Side-chain changes in a minibinder against a winged helix protein

The starting design is an 82-residue helical minibinder that lays its second and third helices against the target, a winged helix DNA-binding domain-containing protein from the PVC group of bacteria.

Target sequence: MQPLDIQQLDTTVHGPVRLGVLAALQVDGPLNFTTLRKRLKVSDGAIGLHLRKLEDTGYIKSSRAFVGRRPQTKYVLTRQGRKAFHAYLDQMQGLLDAVRGRGRQ

Starting design: SVYEGLLERAIEVRDKFENGEYKNFLEALEAMFEVFEELEAAMAAEGEPSEEAKIYDTLAWIVAVQFIRIGMRKAEERRAAQ

In silico complex, binder last:
């Protein structure tokens, strides 16, 4: 059995925090910064760096919103980000099939 | 091993979520993240992870992807049932 061949995987997506962000946005988006930080159990600094990376790559975008008088940054997947996320999942599924010896029809 | 136990926990989160035992995806995702935080900490404590650790890490990642696909399916089902 081989470890994952990470050279075929999108390195912007492959990582617990950034993959978690993309999954959360795909399933329950849009989501604000506080929700993402709490659910992924990362520090403000760490989550900020991951969100910046995703935004700079073009996979998510942010917008300003307000809850009462408090500003919030909300995030959504872009079309490019959704495509990258789905491609990543397909590639991982292919690696799973190869590792387990199961054919996919 | 500690890695085998962590993989079993990841599988448990996936299965419980599929079976409706979590309130929502974000609650299950939080539980999955706790497993991955512990996995990363265990590998970091080794400094140079064993081949066994690397294999279980790979398997845990595969379980996480399956879990995400379940979440996406359930979300589609919710939207269709509006």
């Amino acid at each position: 059995m081989q470890p994952l061949d990470i050279q075929q995987l999108d390195t912007t997506v492959h990582g617990p925090v950034r993959l978690g962000v993309l999954a959360a946005l795909q399933v329950d988006g849009p989501l604000n910064f506080t929700t993402l930080r709490k659910r992924l159990k990362v520090s403000d600094g760490a989550i900020g760096l991951h969100l910046r990376k995703l935004e700079d790559t073009g996979y998510i975008k942010s917008s300003r919103a307000f809850v009462g008088r408090r500003p919030q940054t909300k995030y959504v997947l872009t079309r490019q980000g959704r495509k990258a996320f789905h491609a990543y999942l397909d590639q991982m599924q292919g690696l799973l099939d190869a590792v387990r010896g199961r054919g996919r029809q | 091993s500690v890695y085998e136990g962590l993989l079993e926990r990841a599988i448990e989160v996936r299965d419980k979520f599929e079976n409706g035992e979590y309130k929502n995806f974000l609650e299950a995702l939080e539980a999955m993240f706790e497993v991955f935080e512990e996995l990363e900490a265990a590998m970091a404590a080794e400094g140079e992870p064993s081949e066994e650790a690397k294999i279980y890490d790979t398997l845990a990642w595969i379980v996480a992807v399956q879990f995400i696909r379940i979440g996406m399916r359930k979300a589609e089902e919710r939207r269709a049932a509006q």

The binder's helix 2 sets hydrophobic side chains against target P16, A23, A24, V27 and L40, and glutamates against target R39 and K41. Helix 3 touches the target's N-terminus and a largely nonpolar surface that includes L19, F85, L89, M92 and L96. All structures and binding outcomes here come from evaluating computer models, and none is measured. Each trial alters the current lead, which at first is the starting design.

Trial 1. Binder F25, in helix 2, rests on target A23 and V27. After F25Y, is the binder expected to hold the target more or less tightly? Prediction: far less tightly, it seems. Tyrosine keeps the same neighbours, but binder I68 loses target A23. The added hydroxyl is probably costly to bury against such a nonpolar patch.

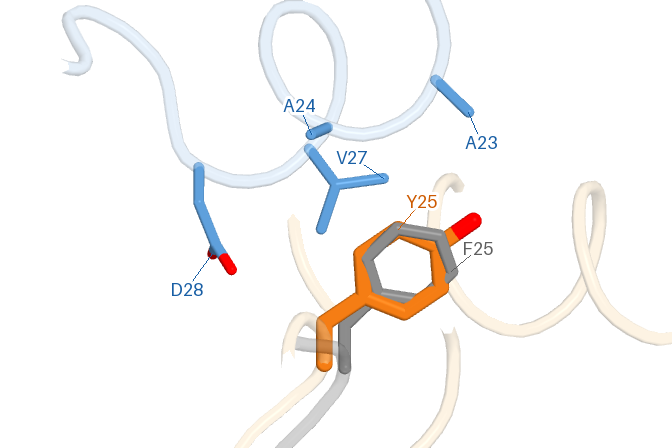
F25Y near target A23, A24, V27 and D28, with the old side chain gray, the new one orange and target residues blue. In every panel, a dashed line is a polar contact in that particular model; the discussion ignores those that don't recur across predictions.

Trial 2. Binder G71, in helix 3, only grazes target V27. Which word fits the modelled binding of G71Y, stronger or weaker? Prediction: much weaker. The variant cannot be placed reliably on the target. Glycine has no side chain and may permit a close approach that an aromatic ring would block.

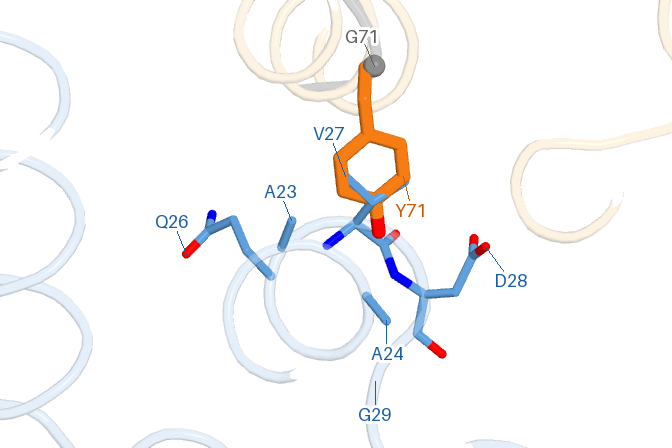
G71Y laid onto the earlier design's pose, near target A23, Q26 and V27.

Trial 3. Binder E27, in helix 2, brushes target R39. Could E27Y boost the predicted affinity? Prediction: no, binding likely stays level. Tyrosine lies against R39 and hydrogen bonds to it, but perhaps this only replaces interactions with water.

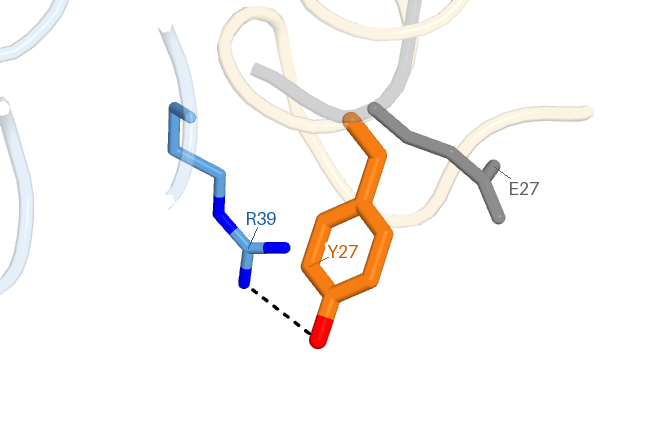
E27Y beside target R39.

Trial 4. Binder R69, in helix 3, touches target L89, hydrogen bonds to its backbone and forms a salt bridge with target D90. After R69I, is computed binding tighter or looser? Prediction: apparently neither. Isoleucine just reaches target Q93, and binder I68 loses target F85. The arginine's polar bonds may barely repay the cost of shedding water and immobilizing a long side chain.

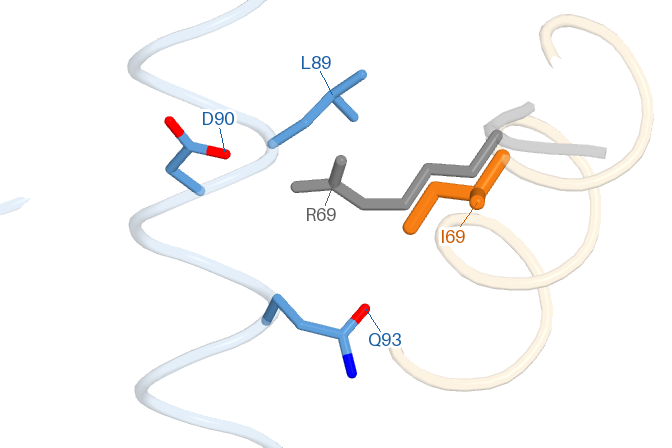
R69I with target L89, D90 and Q93.

Trial 5. Binder L29, in helix 2, sits against target A24 and L40. Should we expect stronger or weaker binding from L29Q? Prediction: weaker. Glutamine keeps L40 and trades A24 for target G20, hydrogen bonding to its backbone. That bond probably fails to compensate for putting a polar amide in a hydrophobic site.

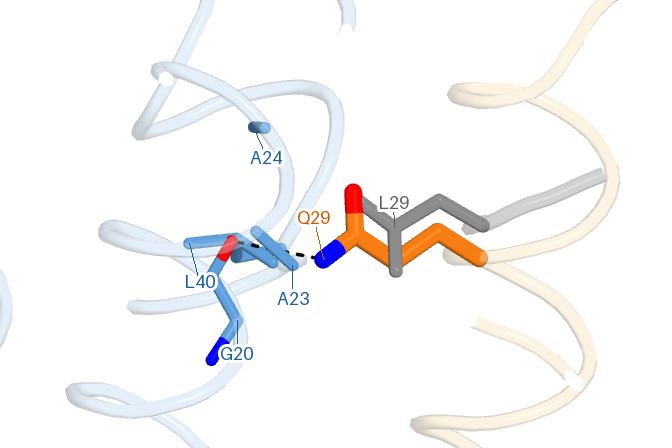
L29Q among target G20, A23, A24 and L40.

Trial 6. Binder F25 covers target A23 and V27, while T58, in helix 3, touches target P3 and L4 and hydrogen bonds to the L4 backbone. Could F25L + T58I raise the modelled affinity? Prediction: no, it likely reduces binding sharply. Leucine keeps the ring's partners, but isoleucine meets target V99 instead of the N-terminus. Binder L29 gains target G20, and binder M72 loses target Q26. The missing ring, the missing hydrogen bond or both could be responsible.

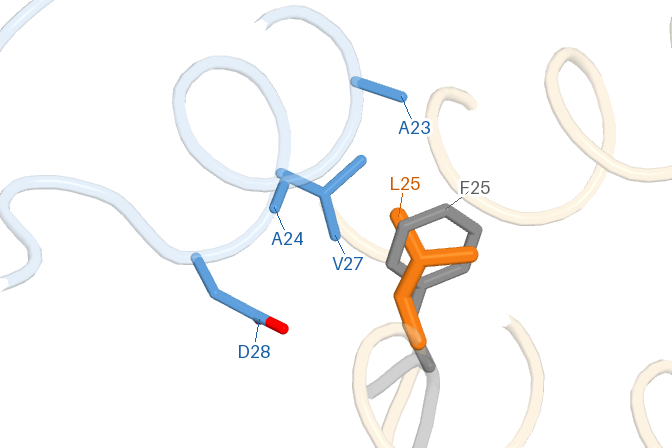
F25L with target A23, A24, V27 and D28.

Trial 7. Binder E27 skims target R39, and W61, in helix 3, lies against target H14, P16, L19 and M92. After E27D + W61M, is the predicted hold firmer or looser? Prediction: firmer, it seems, and this becomes the current lead. Aspartate forms a salt bridge with R39, and methionine settles on target G15 and P16. Binder L26 gains a backbone hydrogen bond to R39 and binder F33 reaches target G20, while binder A75 and R78 release target V27 and D28. Better charge pairing or an easier fit for flexible methionine may explain the gain, but this trial cannot separate them.

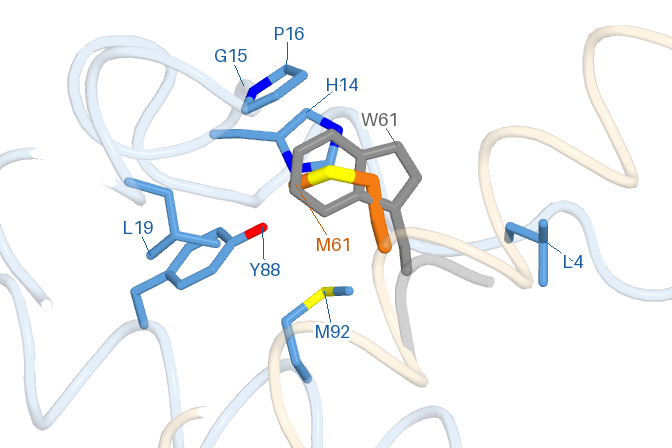
W61M near target H14, G15, P16, L19 and M92.

Trial 8. Binder F36, in helix 2, touches target P16, and I68, in helix 3, nestles among target L19, A23, F85 and L89. Is F36V + I68L computed to be stronger or weaker? Prediction: far weaker. Valine makes no lasting contact, and leucine retains only L19 and L89. Among other shifts, binder L26 loses its hydrogen bond to target R39. Shortening one side chain and moving the branch of the other probably loosens the packing, though either could dominate.

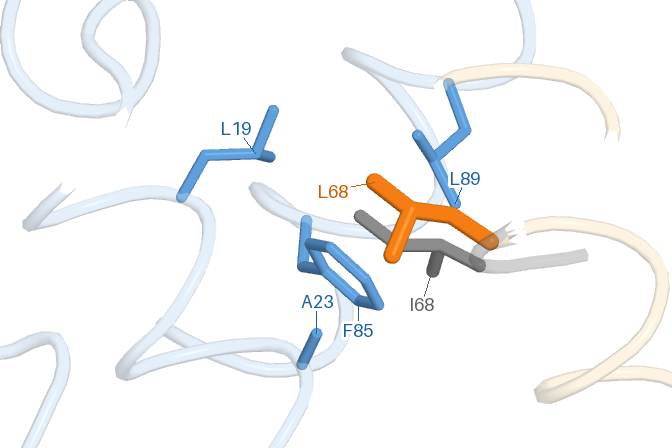
I68L among target L19, A23, F85 and L89.

Trial 9. Binder E34, in helix 2, lies against target K41 in a salt bridge. Could E34D improve the expected binding? Prediction: no, it likely stays level. Aspartate preserves both the contact and the bridge, presumably because the flexible lysine accommodates a shorter acid.

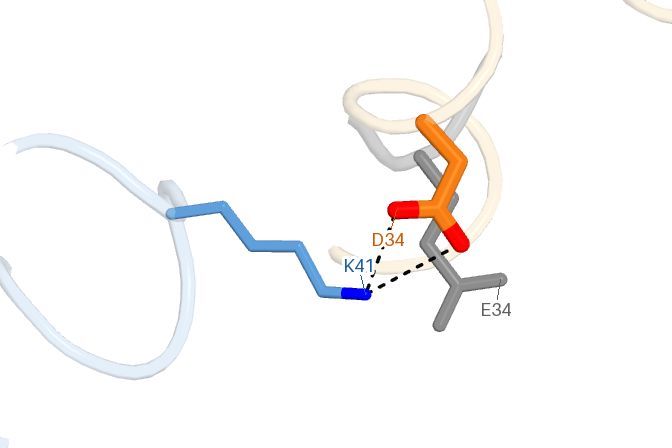
E34D beside target K41.

Trial 10. Binder V65, in helix 3, now touches target L89 and M92. After V65K, does the modelled binder hold on more or less tightly? Prediction: much less tightly, it seems. No dependable binding arrangement emerges, so there are no new contacts to read. A long, charged side chain is probably hard to bury between leucine and methionine.

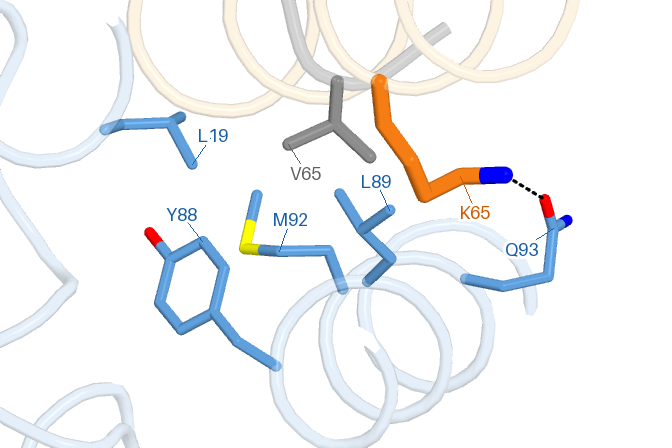
V65K near target L19, Y88, L89, M92 and Q93.

Trial 11. Binder E37, in helix 2, leans on target K41. Which describes the computed binding of E37R, stronger or weaker? Prediction: neither; about equal. Arginine makes only glancing contact with target L40 and K41. Tolerance of a charge reversal suggests a peripheral position where the side chain can turn toward water.

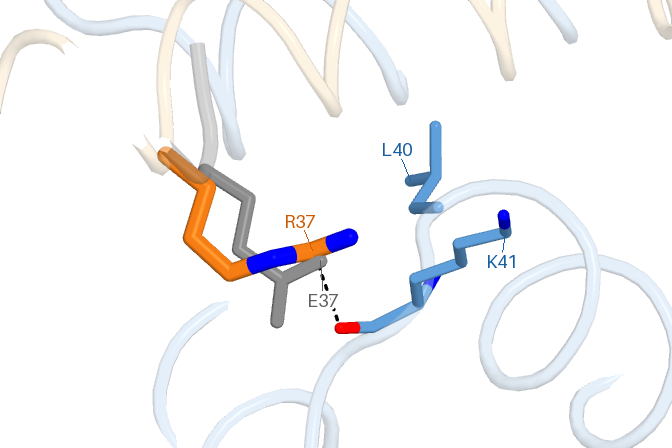
E37R with target L40 and K41.

Trial 12. Binder E77, in helix 3, has no persistent contact with the target. Could E77R boost the predicted affinity? Prediction: no, binding likely holds steady. Arginine finds no partner either, so the position appears to lie outside the interface.

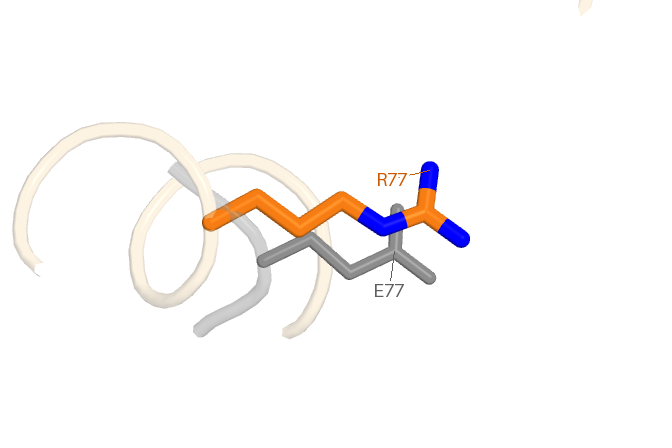
E77R, with no target residue close enough to be drawn.

Trial 13. Binder F33, in helix 2, spreads over target P16, V17, G20 and L40. After F33A, should we expect tighter or looser binding? Prediction: tighter, it seems, and F33A joins E27D + W61M in the current lead. Alanine touches target L40 and K41. Binder L26 loses its backbone hydrogen bond to target R39, and binder E34 its salt bridge with K41. These contacts do not explain the gain; possibly the ring crowds this part of the target.

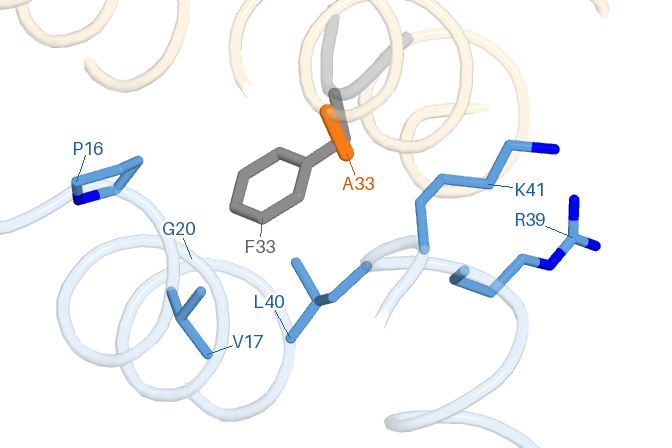
F33A near target P16, V17, G20, L40 and K41.

Trial 14. Binder L26, in helix 2, contacts target D28, L31 and R39. Is modelled binding stronger or weaker with L26R? Prediction: neither; about the same. Arginine lies against R39 despite their like charges, and binder D27 and E30 lose their salt bridges to it, while binder L29 gains contact with it. The level outcome is hard to explain unless those bridges contribute little.

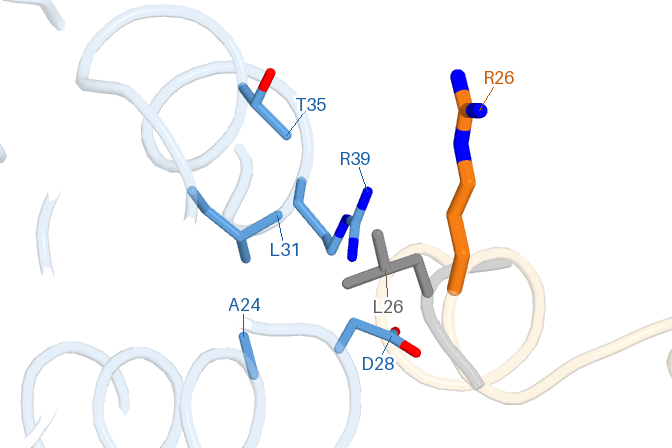
L26R near target D28, L31, T35 and R39.

Trial 15. Binder I62, in helix 3, rests on target L96. Could I62V strengthen the computed binding? Prediction: no, it likely stays level. Valine still reaches L96, so the extra carbon of isoleucine seems dispensable.

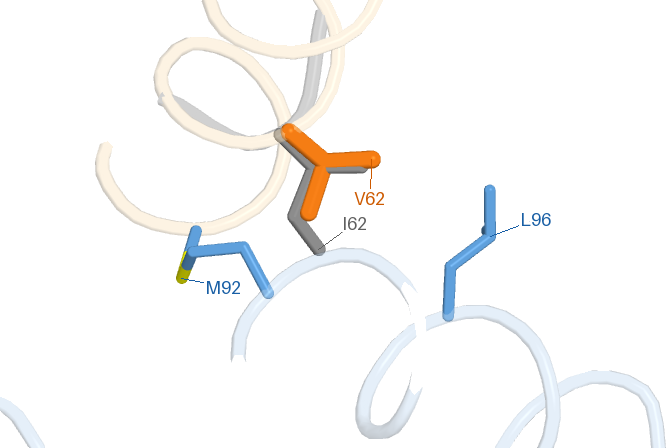
I62V with target M92 and L96.

Trial 16. Binder L26 meets target D28, L31 and R39, and binder L29, a turn along, meets target A24 and L40. After L26Y + L29Y, is predicted binding tighter or looser? Prediction: far looser, it seems. The model settles on no trustworthy placement. Since position 26 accepts arginine and position 29 fares poorly with glutamine, a bulky ring and hydroxyl at 29 is the likelier cause, though neither tyrosine is tested alone.

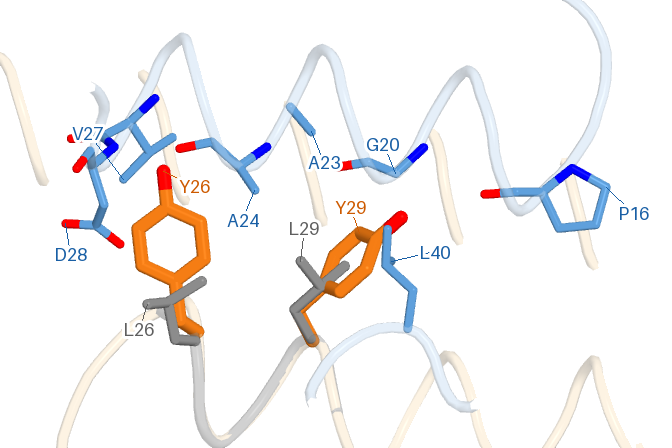
L26Y + L29Y laid onto the earlier design's pose, near target G20, A24, D28 and L40.

Trial 17. Binder E37 now only grazes target K41, while M72, in helix 3, lies on target Q26, F85 and L89. Which word suits the expected binding of E37A + M72L, stronger or weaker? Prediction: neither; about equal. Alanine still grazes K41, and leucine keeps Q26 and F85 but not L89. A similarly sized hydrophobic residue apparently serves at 72, and position 37 again looks undemanding.

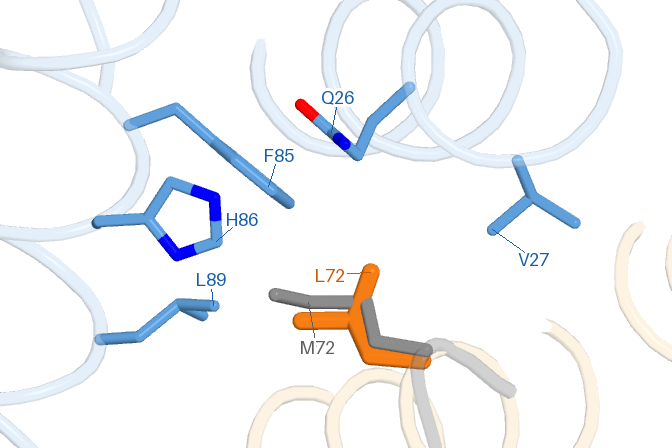
M72L near target Q26, F85, H86 and L89.

Trial 18. Binder D27 forms a salt bridge with target R39, and binder M61 now covers target H14, G15 and P16. Could D27E + M61H raise the modelled affinity? Prediction: no, binding likely stays level. Glutamate scarcely reaches R39, and histidine touches only H14. This hints that the gain in trial 7 owes more to removing tryptophan than to the salt bridge, although paired changes leave it uncertain.

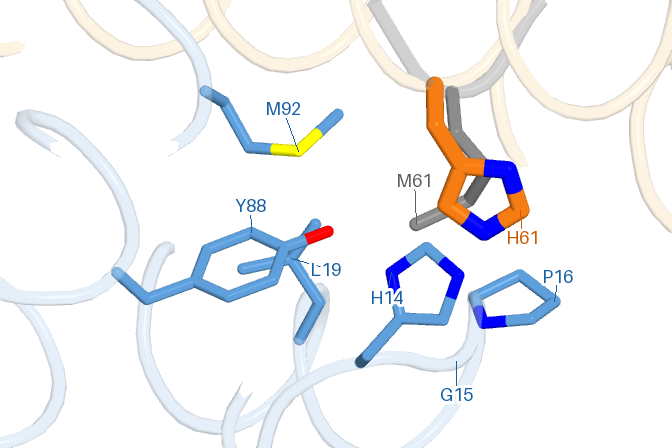
M61H near target H14, G15 and P16.

Trial 19. Binder L26 touches target D28, L31 and R39, and binder A33 touches target L40 and K41. After L26E + A33W, is the computed hold firmer or looser? Prediction: looser, it seems. Glutamate pairs with R39 as binder D27 and E30 lose their bridges to it. Tryptophan lies on target P16, G20 and L40 and hydrogen bonds to the P16 backbone, while binder L29 loses L40. Renewed crowding at 33 would fit trial 13, but L26E may share the cost.

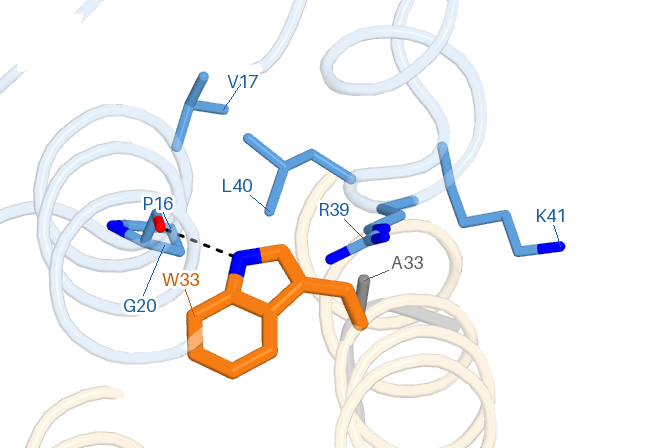
A33W near target P16, G20, L40 and K41.

The best design overall comes from trial 13 and carries E27D + F33A + W61M. It is predicted to bind far better than the start, with a confidently modelled interface.

Final design: SVYEGLLERAIEVRDKFENGEYKNFLDALEAMAEVFEELEAAMAAEGEPSEEAKIYDTLAMIVAVQFIRIGMRKAEERRAAQ

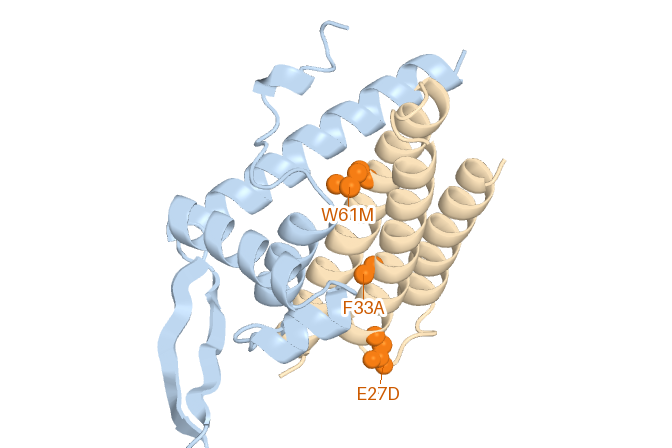
The final complex, with the target pale blue, the binder pale orange and the side chains that differ from the start as orange spheres.

What, then, does this target want from a binder? The predictions favor a closely fitted hydrophobic core: phenylalanine at 25 against target A23 and V27, leucine at 29 against target A24 and L40, and valine at 65 against target L89 and M92. Binder F36 and I68 are worth keeping, though they are tested only together. The predictions also favor limited bulk, with alanine at 33, glycine at 71 and probably something smaller than tryptophan at 61.

Acidic binder residues at 27, 30 and 34 complement target R39 and K41, yet individual salt bridges seem to matter little, and binder positions 26, 37, 62, 69, 72 and 77 tolerate some substitution. The things to avoid, by these predictions, are polar or charged groups at 25, 29 and 65, and large rings at 33 and 71.